Student: The target is an SbsA Ig-like domain-containing protein from an unclassified Alkalinema, with this sequence: MVLVNKTLVWTFALTSLVGLVGPGLAQNQDQSIRITPSSSVETRTGTSASAQKDSSCAGFIPAQPNYEITFTEDLDRRFSVQGNPNTTLLVINSKGKKFCVQADSTSNGKAEIPGRWAKDTYRVFIGTRSQGQNPYKLTIEPVN

The starting minibinder is: DDDDWYQLDLFDKDGKFLRRTEASDDNFVDIMAYQAIDHYKKTGGYYKFKSNSPKISEEEFKKIIDKLLEKIKKENK

Tutor: All structures and binding outcomes here are computed predictions, not experimental measurements.

Student: Should the first trial, H39N with K41Q, be considered a downgrade from the start?

Tutor: No, a predicted upgrade, and both mutations carry forward. Both sit in the binder's first helix, with no steady target contact before or after. Binder Thr21 leaves target Phe99, and binder Asp25 loses its hydrogen bond to target Asn93, so the contacts don't explain the gain.

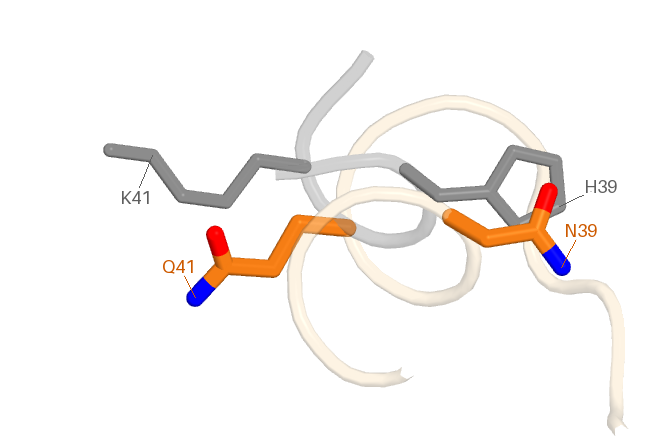
H39N and K41Q, with old side chains gray and new ones orange; target residues, blue in close-ups, are too distant to appear. These views use one predicted model apiece and draw its polar contacts as dashes; the description keeps to bonds found in a majority of the models.

Student: If E22H and D25N are added, is the binder stronger or weaker?

Tutor: Far weaker, by prediction. On the binder's second strand, Glu22 lies against target Cys57 and Cys100 and hydrogen-bonds to the Cys57 backbone. Histidine keeps the backbone pairing with Cys100 but loses the packing there and the bond to Cys57. Binder loop residue 25 still touches target Lys97, so His22 is the likelier cause.

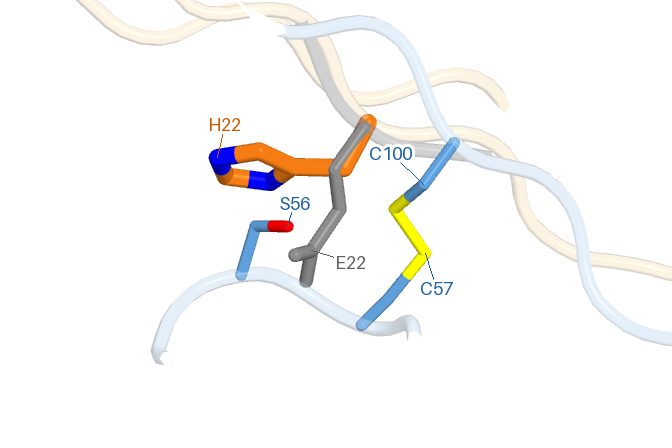
E22H beside target Ser56, Cys57 and Cys100.

Student: Real talk, is K16R with I31T bad news for binding?

Tutor: Yes, predicted binding suffers badly. Ile31, in the binder's first helix, rests against target Phe99 and Trp117. Threonine keeps both and hydrogen-bonds to the backbone of target Arg116, but a small polar residue may suit this aromatic patch poorly. Binder Arg16, in a loop, settles against target Thr106 and could share the blame.

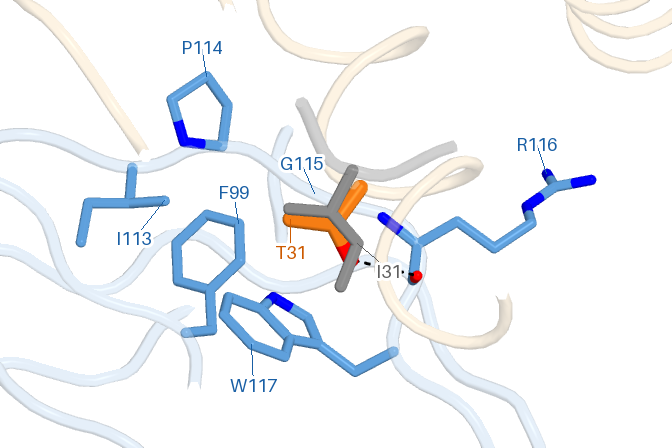
I31T among target Phe99, Gly115, Arg116 and Trp117.

Student: True or false: Y34R with S51H outperforms the best design so far.

Tutor: True, it is predicted to, and both mutations stay. In the binder's first helix, Arg34 keeps tyrosine's contact with target Pro114, loses Gly115 and brings a positive charge near target Arg78. Binder position 51, on the third strand, has no lasting target contact. None of this accounts for the improvement.

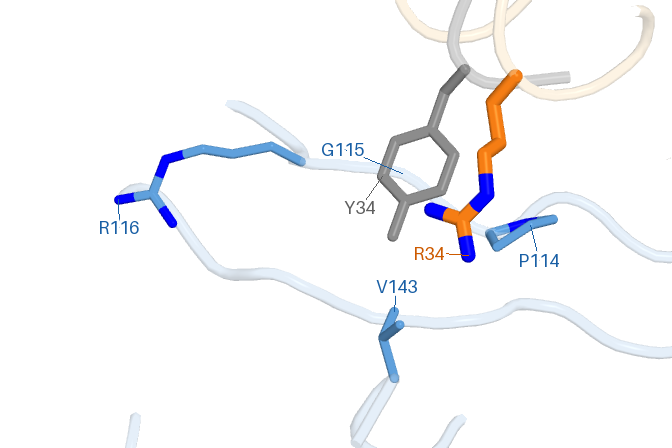
Y34R near target Pro114, Gly115, Arg116 and Val143.

Student: Does L18Y with F28L count as a downgrade?

Tutor: Yes, a predicted downgrade. Phe28, in the binder's first helix, spans target Asn93, Lys97, Lys98, Phe99 and Trp117, whereas leucine reaches only Lys97 and Phe99. On the binder's second strand, Tyr18 preserves the contacts with target Asp104 and Ser105, so losing the ring at 28 probably matters more.

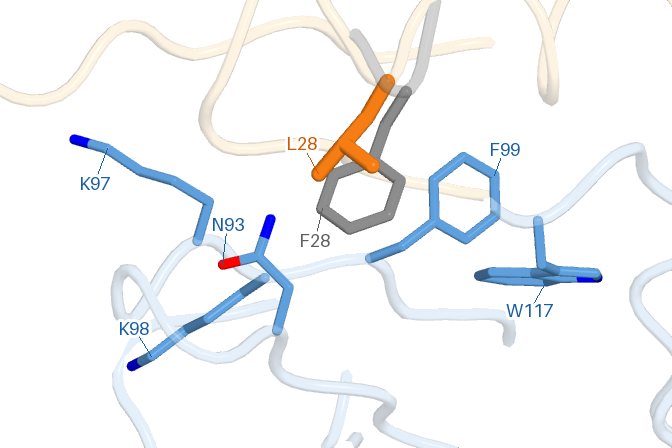
F28L with target Asn93, Lys97, Lys98, Phe99 and Trp117.

Student: Would L18W with T21I give a stronger or weaker binder?

Tutor: Much weaker, as modelled. Binder Trp18 adds a hydrogen bond to target Asp104. Along the same strand, Ile21 gains contact with target Phe99 but lacks the hydroxyl that bonds to the target's Cys100 backbone. Binder Ala23 and Met32 both lose Phe99, suggesting that the added bulk disturbs the fit.

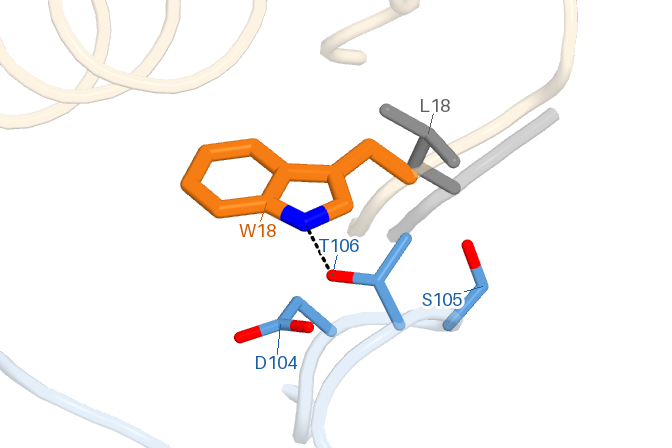
L18W beside target Asp104, Ser105 and Thr106.

Student: Is E22L with Q35K bad news?

Tutor: Yes, computed binding falls sharply. Binder Leu22 cannot make glutamate's hydrogen bond to the target's Cys57 backbone, and Lys35, in the first helix, loses glutamine's bond to the target's Glu112 backbone. Binder Phe17 and Leu18 also let go of target Ser105. Either mutation could be responsible.

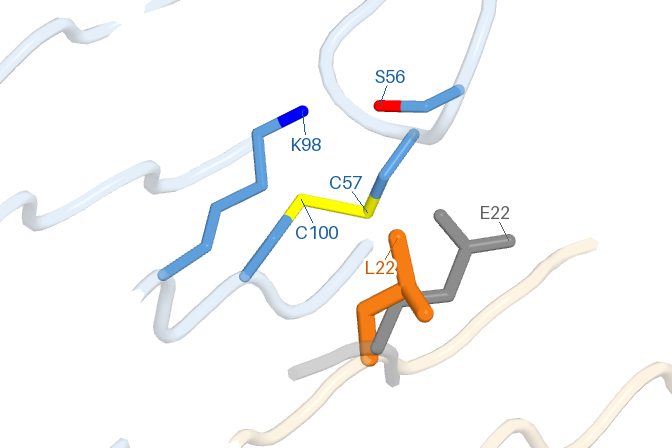
E22L near target Ser56, Cys57, Lys98 and Cys100.

Student: True or false: N27D with K77Q beats the best design so far.

Tutor: True in the predictions, so both carry forward. Asn27, in the binder's first helix, has no steady partner, while aspartate forms a salt bridge with target Lys95. Binder position 77, at the chain's end, stays off the interface. The charge pairing may help, but this trial doesn't isolate it.

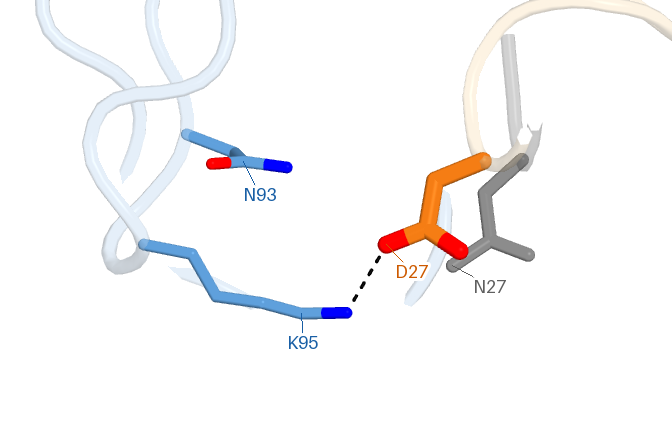
N27D beside target Asn93 and Lys95.

Student: Should F28K with M32L be considered a step down?

Tutor: Yes, a predicted step down. Binder Phe28 lies against target Asn93, Lys97, Lys98, Phe99 and Tyr122. Lysine keeps only Phe99, and its charge probably suits these lysine-rich surroundings poorly. The salt bridge to target Lys95 also disappears. One helical turn along, binder Leu32 touches Phe99 as methionine does.

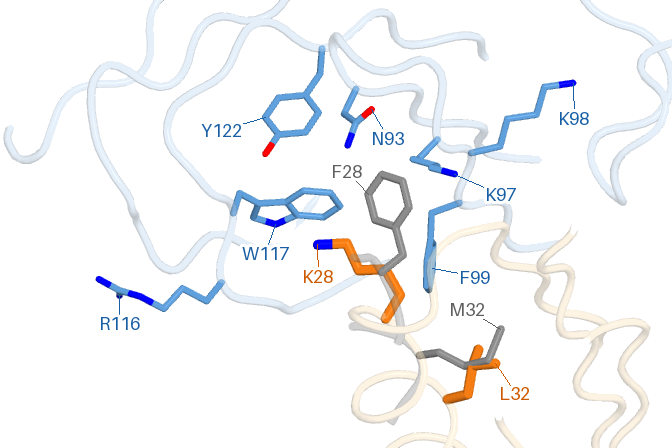
F28K and M32L with target Asn93, Lys97, Lys98, Phe99 and Tyr122.

Student: With F17S and A23W, would you expect stronger or weaker binding?

Tutor: I would expect far weaker. On the binder's second strand, Trp23 meets target Phe99 just as alanine does. Binder loop residue 17 and neighboring Leu18 both lose backbone hydrogen bonds to target Ser105. Serine may loosen the loop, or tryptophan's bulk may displace the strand.

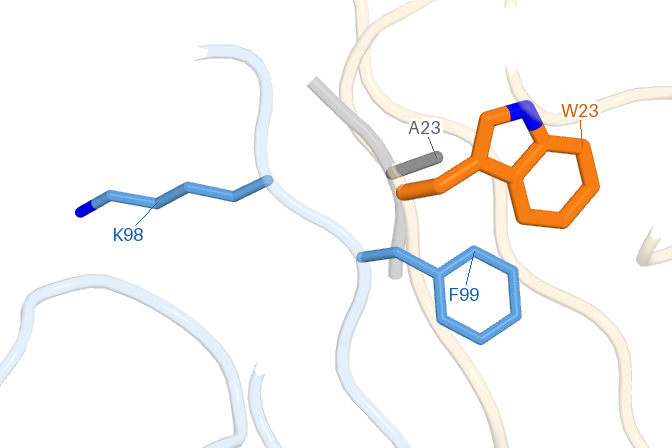
A23W beside target Lys98 and Phe99.

Student: Frankly, does L18R with M32V hurt binding?

Tutor: Yes, modelled binding suffers, even though binder Arg18 gains a salt bridge with target Asp104. The shorter binder Val32 still touches target Phe99, but binder Ala23 no longer does, and binder Lys42 loses its salt bridge with target Glu112. Valine is also a poor helix former, which may contribute.

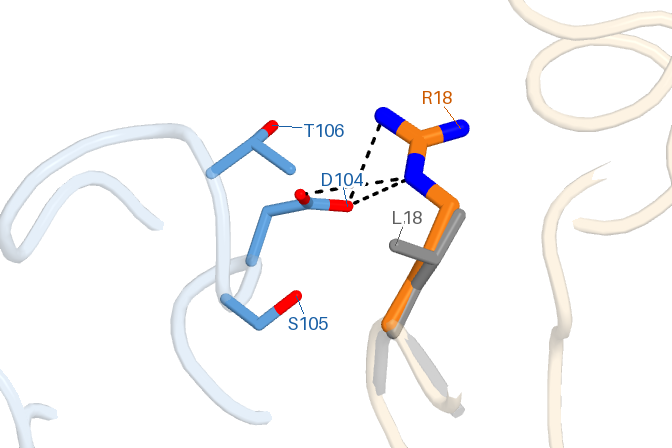
L18R near target Asp104, Ser105 and Thr106.

Student: True or false: E22Q with F28N outperforms the best design so far.

Tutor: False, it is predicted to underperform by a wide margin. Binder Gln22 keeps glutamate's contacts, while binder Asn28 retains only target Phe99, and binder Ile31 loses target Trp117. That points toward the missing ring, although removing glutamate's charge could matter too.

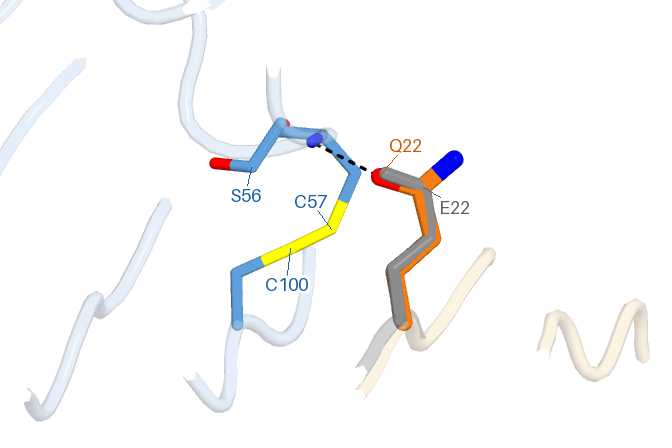
E22Q with target Ser56, Cys57 and Cys100.

Student: Is L18F with R20K a downgrade?

Tutor: No, essentially a lateral move in the predictions, and neither is kept. Binder Phe18 holds target Asp104 and Ser105 as before. On the same strand, Lys20 still touches target Cys57 and pairs with the Gln102 backbone, though another bond to Gln102 goes. Reliance on backbone pairing may explain the tolerance.

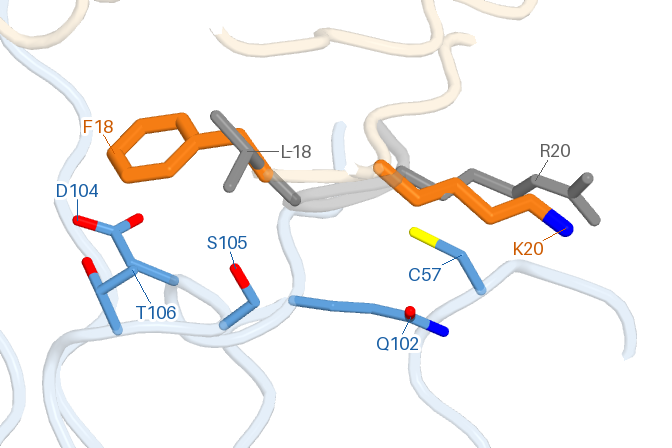
L18F and R20K beside target Cys57, Gln102, Asp104 and Ser105.

Student: Would D27N with M32L make the binder stronger or weaker?

Tutor: Neither; predicted binding is comparable, and the best design so far stands. Binder Asn27 gives up the salt bridge to target Lys95, binder Leu32 stays on target Phe99, and binder Phe28 regains target Trp117. The bridge may be worth little, or the other changes may offset its loss.

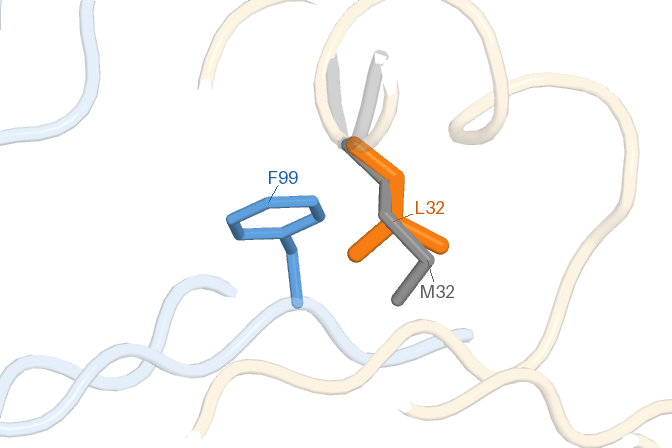
M32L beside target Phe99.

Student: Is F28V with F61V bad news for binding?

Tutor: Yes, predicted binding drops steeply. Binder Val28 reaches only target Phe99, and the binder also loses its contacts with target Lys95 and Pro114. Position 61, in the binder's second helix, has no steady target contact, though shrinking it might unsettle the binder's own fold.

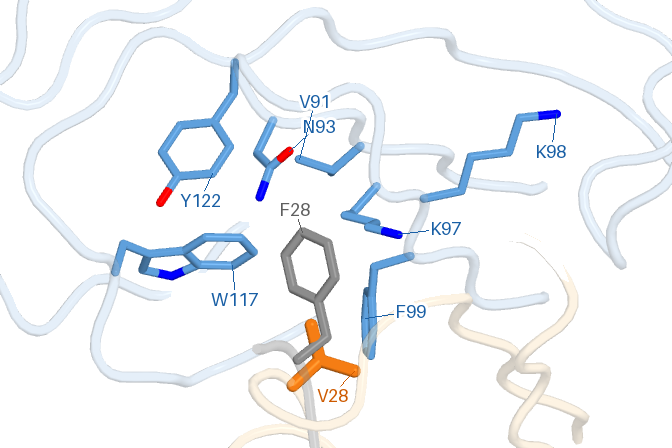
F28V among target Asn93, Lys97, Lys98, Phe99 and Tyr122.

Student: True or false: R20K with D27S outperforms the best design so far.

Tutor: False, they are predicted to tie, so neither mutation is adopted. Binder Lys20 keeps its backbone bonds to target Gln102. Binder Ser27 loses the bridge to target Lys95 and only grazes Asn93 and Lys97, again suggesting that the bridge is dispensable.

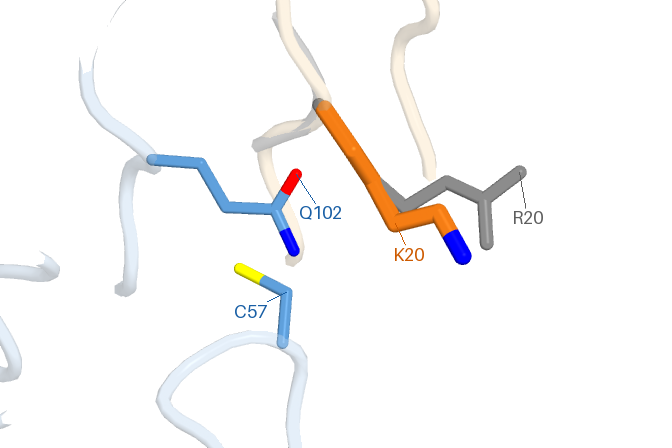
R20K beside target Cys57 and Gln102.

Student: Which design is best overall?

Tutor: The one carrying H39N, K41Q, Y34R, S51H, N27D and K77Q. It is predicted to be far better than the start, with a confidently modelled interface. Its sequence is: DDDDWYQLDLFDKDGKFLRRTEASDDDFVDIMARQAIDNYQKTGGYYKFKHNSPKISEEEFKKIIDKLLEKIKKENQ

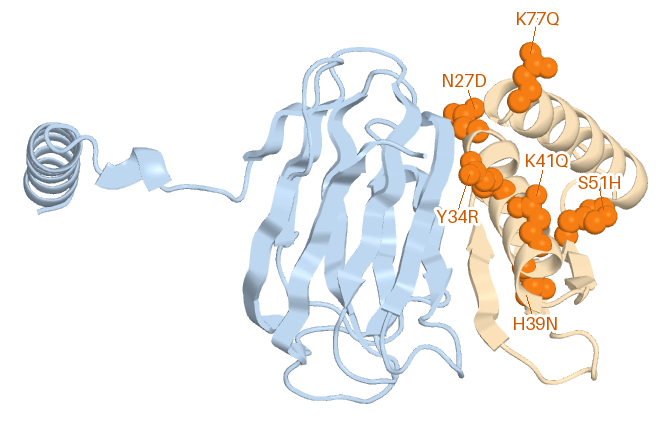
The final complex, with the target pale blue, the binder pale orange and side chains that differ from the start as orange spheres.

Student: So what does this target want from a binder?

Tutor: The predictions favor a binder strand whose residues 18, 20, 22 and 24 pair backbone to backbone with target Ser105, Gln102, Cys100 and Lys98. They favor keeping binder Thr21 and Glu22, whose side chains bond to the target's backbone, along with Phe17 and a small Ala23. Phenylalanine at 18 and lysine at 20 are tolerated.

On the binder's first helix, they favor a hydrophobic face over target Phe99: aromatic Phe28, nonpolar Ile31, and methionine or leucine at 32. Nearby, binder Gln35 and Lys42 offer polar contacts to target Glu112, while an acid facing target Lys95 looks optional.

Because the mutations come in pairs, these preferences are inferences, and the contacts explain the losses better than the gains. The predictions chiefly argue against removing the ring at binder position 28, replacing Glu22, making 31 polar or adding bulk at 21 and 23.